Q: The target is the sulfur relay complex component TusC (DsrF/TusC family) from Gammaproteobacteria.

Target sequence: MSTLIYLSSSPYSSTTIKEALDLALVFGTFGQDIRLAVTGEALALLIDNQTPNARQGKHLHKLLDGLEFYDIEQIYIKQDEIPAATSLWSGVTALDSEEWLNMLNQHQYIYRF

Starting minibinder: SKEQEAILKELVPKMPRKIREGKRMERETSSGKKKRFYRDEWKELTRLGRILKRIYLEVKAAN

Co-folded model of the target and the binder:
Amino acid sequence: MSTLIYLSSSPYSSTTIKEALDLALVFGTFGQDIRLAVTGEALALLIDNQTPNARQGKHLHKLLDGLEFYDIEQIYIKQDEIPAATSLWSGVTALDSEEWLNMLNQHQYIYRF
Amino acid sequence: SKEQEAILKELVPKMPRKIREGKRMERETSSGKKKRFYRDEWKELTRLGRILKRIYLEVKAAN
């Protein structure tokens, strides 16, 4: 049974995205098959900061790195939303429009943030 | 959905059990490095348990 956490809100305007990542960690703690989809304003979570000392971007990436320790490795983004000339956090899988819709349809439960 | 609420409801009481197990492992481990690892683990589980309960109550209230 696959559960999807769907992230679309800004990680900088509220704690909603951090709470969503914490929920993913809870599911990972109990060995649930949990996957993430990141789109819209939530893509800011994944943007690799071009300045090495940007503290806010590094804190978010530290949270993302923690997902691996909880066996959460299926993180999806839309290929057409990838910003030109911008580095993304390396742990994502880019999907085209058809793959994205198929991915959404494969999940029985979706938690939206 | 009610199914999502039920999934969360099942998990809420399991977190305190997992935290107690982690505290036991910390106490029983003689290696300082492993002892610190278990301490860090159950502290994180404690934080996650609070988040899980809050989200469960929000989902329950929305249903």

A: All structures and binding outcomes here are computed predictions, not assay measurements.

Q: Is there any binding benefit from I7Q?

A: Yes, a large predicted benefit. The starting binder has no reliable placement on the target. With glutamine at position 7 of its first helix it gains one, in which Q7 hydrogen-bonds to target T3 and Y111 and lies against F27, Y109 and Y111. Its amide probably satisfies hydroxyl groups that isoleucine cannot. This becomes the working design.

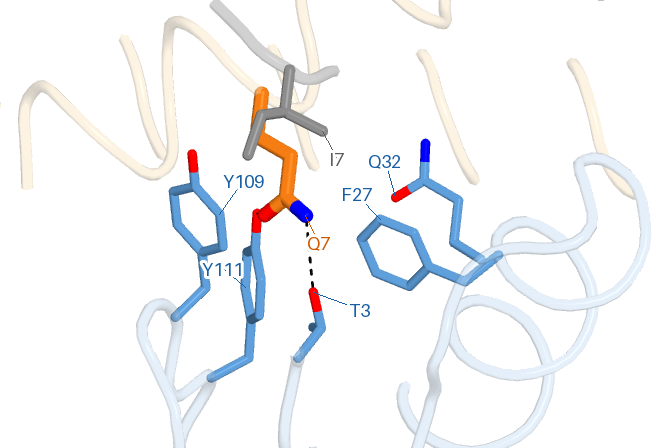
I7Q, with the old side chain gray, the new one orange, and target T3, F27, Q32, Y109 and Y111 blue. Each close-up shows one of several predicted models, with close polar atoms joined by dashes; the description keeps to bonds found in a majority of the models.

Q: Does binding survive K34L intact?

A: Yes, predicted binding is about the same. Neither lysine nor leucine at this second-helix position keeps in contact with the target, which may explain the tolerance. The working design keeps K34.

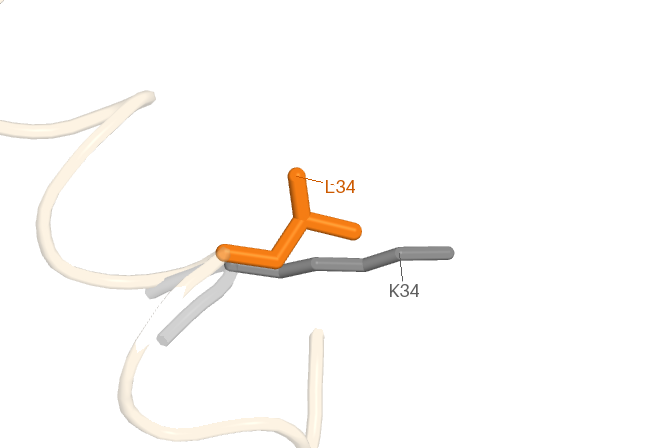
K34L, with no target residue near enough to draw.

Q: What does L11Y do to the binder's affinity?

A: It lowers predicted affinity. Binder L11 rests against target F27 and F30. Tyrosine keeps those contacts and adds a hydrogen bond to target Q32, so contacts alone don't explain the loss. Perhaps a rigid ring fits this aromatic patch less well. L11 stays.

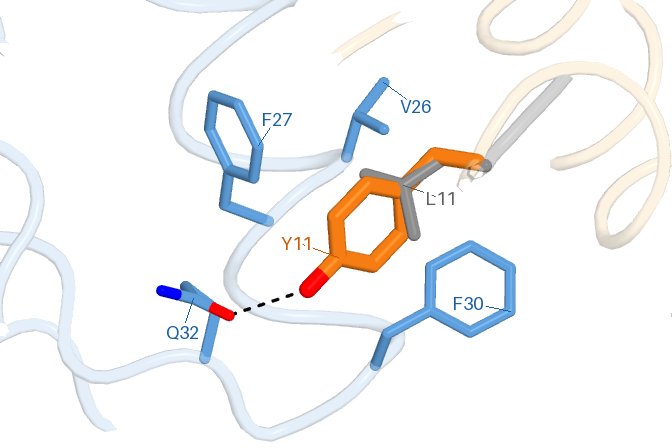
L11Y beside target V26, F27, F30 and Q32.

Q: What happens to affinity when Q7L+L11V+K18H+L52R is introduced?

A: Predicted affinity falls sharply, and the binder loses its defined position. The substitutions remove Q7's hydrogen-bonding amide, shorten L11, alter binder K18 beside target T29 and F30, and put a charge where L52 meets target V26. Any could contribute, and none is kept.

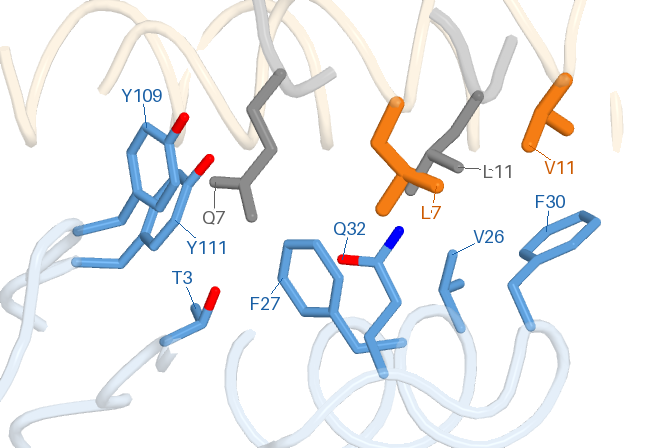
Q7L+L11V laid onto the earlier pose, near target T3, F27, F30 and Y111.

Q: Would L8N be worth keeping for binding purposes?

A: No, modelled binding declines steeply, with no dependable complex. In the working design, L8 lies against target Y111. The smaller, polar asparagine is probably a poor cover for that ring.

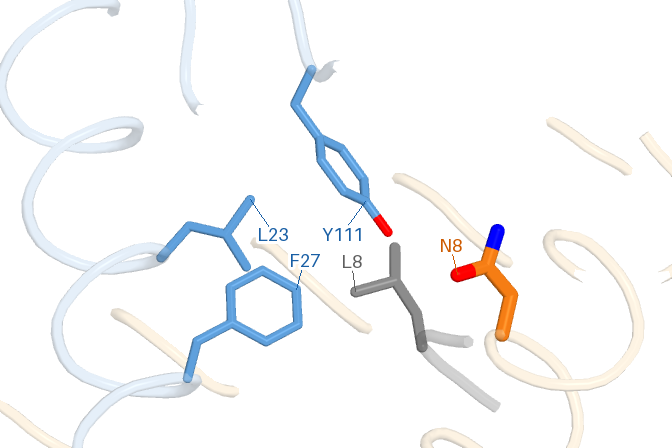
L8N laid onto the earlier pose, near target L23, F27 and Y111.

Q: Does K2I+V12I+R20K+E58R bring any binding benefit?

A: Yes, a predicted benefit, and this becomes the working design. Binder positions 2, 12 and 20 make no lasting target contact before or after. In the second helix, E58 sits near the likewise negative target E19, whereas R58 forms a salt bridge with it. Binder I55 also gains contact with E19. Turning repulsion into attraction is a plausible cause, though E58R is not tested alone.

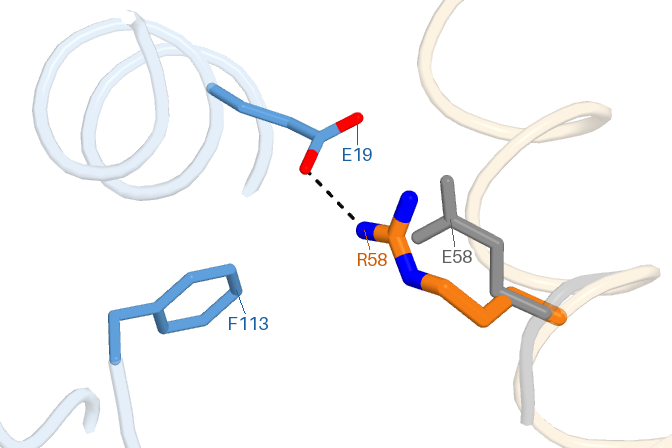
E58R with target E19 and F113.

Q: Does binding come through L8F+L11M+R47L+L48I intact?

A: No, it is predicted to weaken greatly, leaving no clear binding mode. R47L removes a salt bridge to target D22, though also a like charge near target K18. The other substitutions reshape hydrophobic contacts, including that of binder L48 with target D22, L25 and V26. Their effects can't be separated, and all are dropped.

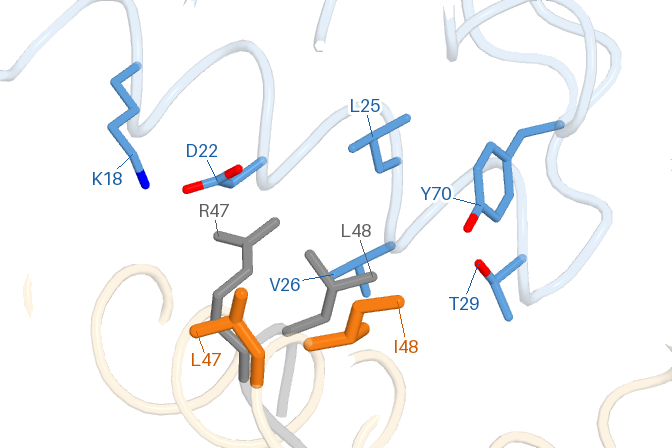
R47L+L48I near target K18, D22, L25 and V26.

Q: What does E3N+L11F+K18L+R58H do to affinity?

A: It lowers computed affinity a great deal. Binder N3 still touches target Y109, and F11 adds target Q32 to F27 and F30. However, binder L18 keeps target F30 but loses T29, H58 lacks the salt bridge to target E19, and binder I55 loses E19 too. Histidine is shorter than arginine and mostly neutral, so that may be part of the cost. The working design stands.

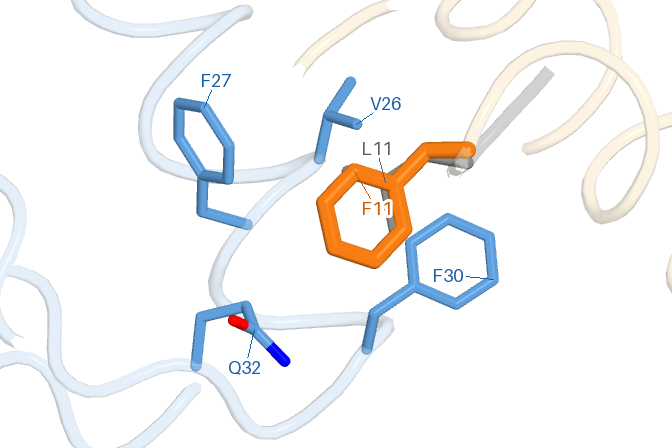
L11F beside target V26, F27, F30 and Q32.

Q: What happens to affinity with M15V+L45D+R47K+L48D?

A: It falls steeply in the prediction, and no trustworthy placement remains. Binder M15 normally covers target V26 and F30, while L45 grazes target T29. Aspartate at 48 would bring negative charge toward target D22 and the hydrophobic L25 and V26. That looks costly, but is not isolated from the other changes. None carries forward.

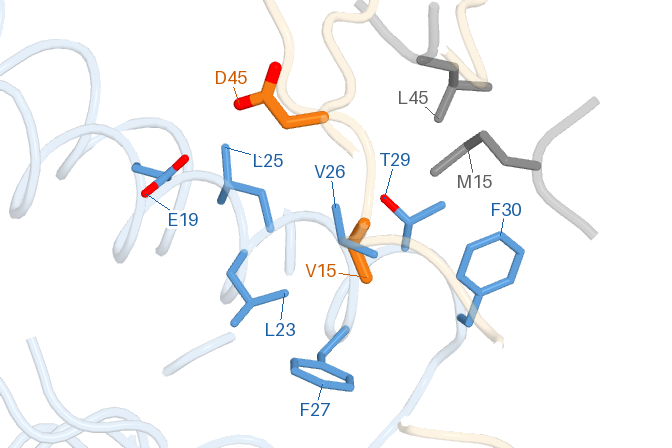
M15V+L45D laid onto the earlier pose, near target L25, V26, T29 and F30.

Q: If K18R were adopted, would it be worth keeping?

A: Not especially; predicted binding barely changes. Binder K18 lies along target T29 and F30. Arginine keeps the F30 contact and hydrogen-bonds to the T29 backbone, perhaps merely replacing a bond to water. Lysine stays.

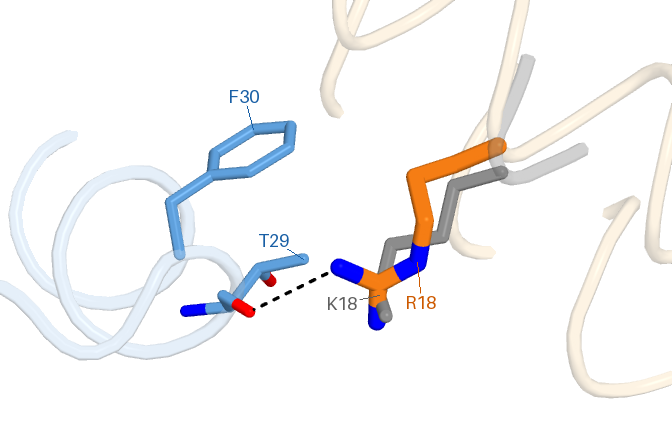
K18R with target T29 and F30.

Q: Is there any binding benefit from E3P?

A: Yes, a predicted benefit, and it joins the working design. Glutamate and proline both touch target Y109, so the contacts don't explain the gain. Proline often suits the first turn of a helix and can sit well against an aromatic ring, either of which might help.

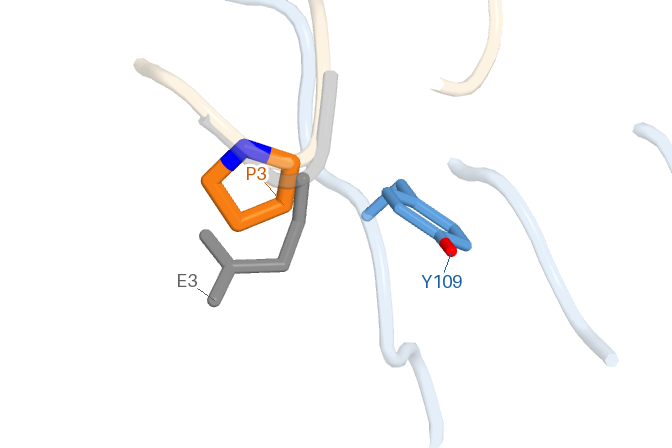
E3P with target Y109.

Q: Does binding survive M15L intact?

A: No, modelled binding weakens. Binder M15 spans target V26 and F30, while leucine reaches only F30. Methionine's longer, flexible chain seems better able to bridge them, and it is retained.

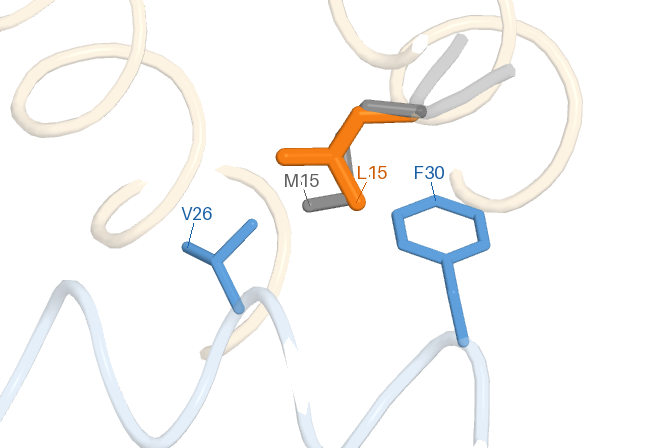
M15L with target V26 and F30.

Q: What does L52V do to affinity?

A: It lowers predicted affinity sharply, and the binder no longer settles into a clear position. Binder L52 meets target V26. Valine is also hydrophobic, but its shorter reach and lower helix preference may undermine that contact. L52 stays.

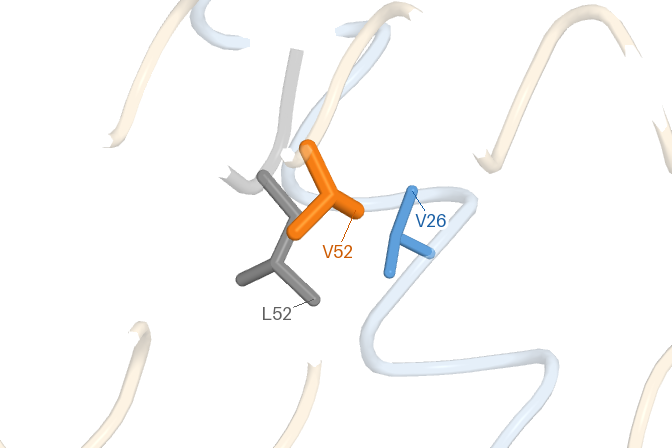
L52V with target V26.

Q: What happens to affinity when I55V is introduced?

A: Predicted affinity holds steady. Binder I55 touches target L23, and valine touches both L23 and E19. Preserving the L23 contact may be why the smaller residue is tolerated. The working design keeps I55.

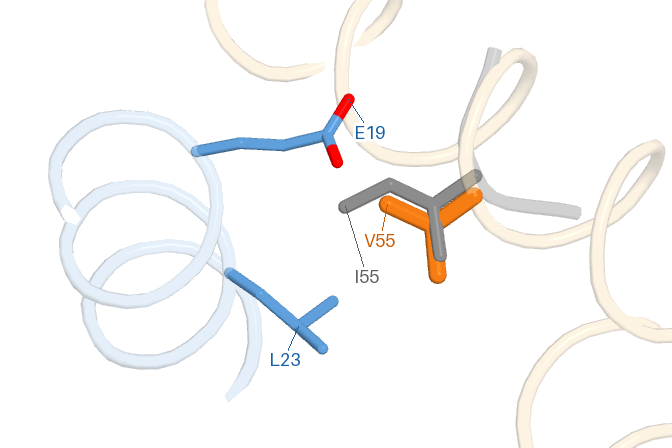
I55V with target E19 and L23.

Q: Would Q4I+K14L+R47K+R54Y be worth keeping?

A: No, predicted binding declines greatly, and the arrangement becomes uncertain. Isoleucine cannot reproduce binder Q4's hydrogen bond to the backbone of target I110, nor tyrosine R54's salt bridge to target E19. Binder K14 against target F30 and R47 against target D22 also change, so no single cause can be assigned.

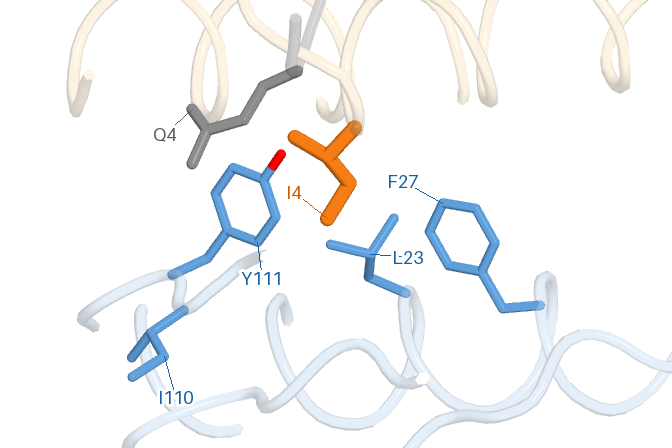
Q4I near target L23, F27, I110 and Y111.

Q: Does I51Y offer any binding benefit?

A: None. It's a large predicted liability, leaving no convincing complex. Binder I51 sits against D22 on the target helix, where there may be too little room for tyrosine's ring. I51 stays.

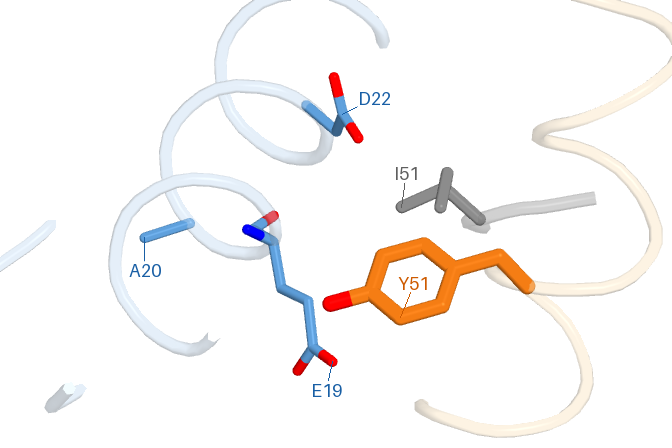
I51Y near target E19, A20 and D22.

Q: Does binding stay intact with L8F+F37I+L48V+R54K?

A: No, it weakens severely in the prediction, with no reliable placement. Binder F37 has no persistent target contact, but the other substitutions add bulk by target Y111, trim the side chain facing target L25 and V26, and shorten the partner of target E19. Similar chemistry may not preserve the fit, though the cause is unresolved. All are discarded.

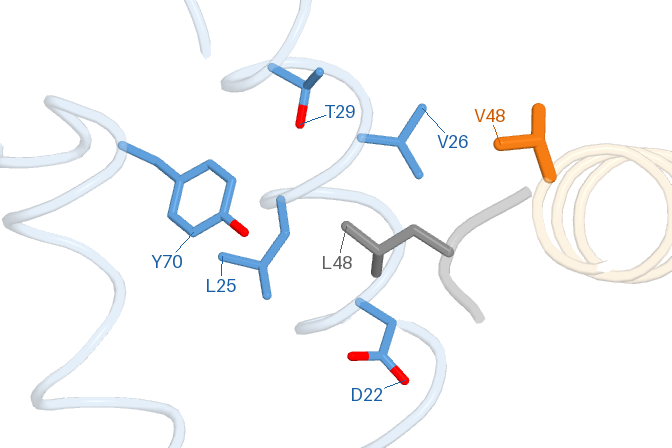
L48V laid onto the earlier pose, near target D22, L25 and V26.

Q: What does Q7M+L45Q+R47S+I51K do to affinity?

A: It lowers expected affinity drastically, and the binding mode is unclear. The binder gives up Q7's amide and R47's charge, while polar residues replace L45 by target T29 and I51 by target D22. The damage could come from either helix or both. The working design is unchanged.

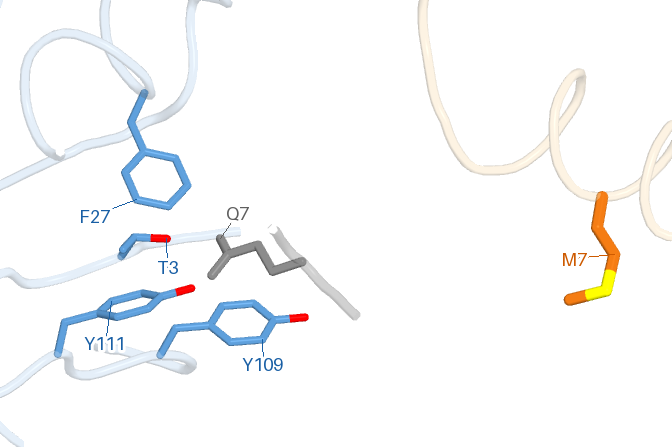
Q7M laid onto the earlier pose, near target T3, F27, Y109 and Y111.

Q: What happens to affinity with Q4W?

A: Predicted affinity falls sharply, with no well-defined complex. Binder Q4 hydrogen-bonds to the target strand's backbone at I110 and leans on Y111. Bulky tryptophan probably cannot match that geometry, so Q4 stays.

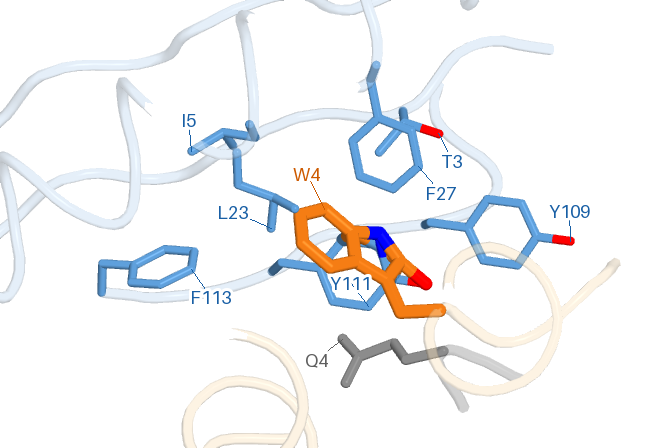
Q4W near target T3, I5, Y109, Y111 and F113.

Q: Which design ranks best overall?

A: The one carrying K2I+E3P+I7Q+V12I+R20K+E58R. It is predicted to bind far better than the start, and its interface is modelled with confidence.

Its sequence: SIPQEAQLKELIPKMPRKIKEGKRMERETSSGKKKRFYRDEWKELTRLGRILKRIYLRVKAAN

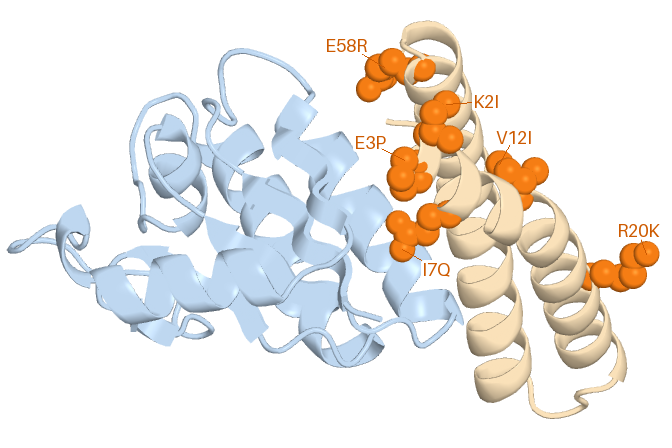
The final complex, with the target pale blue, the binder pale orange, and side chains differing from the start as orange spheres.

Q: What does this target want from a binder?

A: Along the first helix, the predictions favor glutamines at 4 and 7 to hydrogen-bond with the target's strands at T3, I110 and Y111, with proline at 3 against target Y109 and leucine at 8 against Y111. The target's hydrophobic patch of V26, F27 and F30 suits leucine at 11 and methionine at 15, flanked by binder K14 and either lysine or arginine at 18.

Along the second helix, they favor binder L45, L48, I51 and L52 over the target helix from D22 to T29, and isoleucine or valine at 55 against target L23. Positive charge complements the nearby acids, with binder R47 facing target D22, and R54 and R58 facing E19. Support for positions 14, 45, 47, 48, 54 and 58 comes only from contacts and combined substitutions.

The predictions argue against large rings at 4, 11 and 51, a small polar residue at 8, shorter side chains at 15 and 52, and probably acidic residues facing target E19 or D22. An added hydrogen bond does not by itself improve predicted binding, as L11Y and K18R show.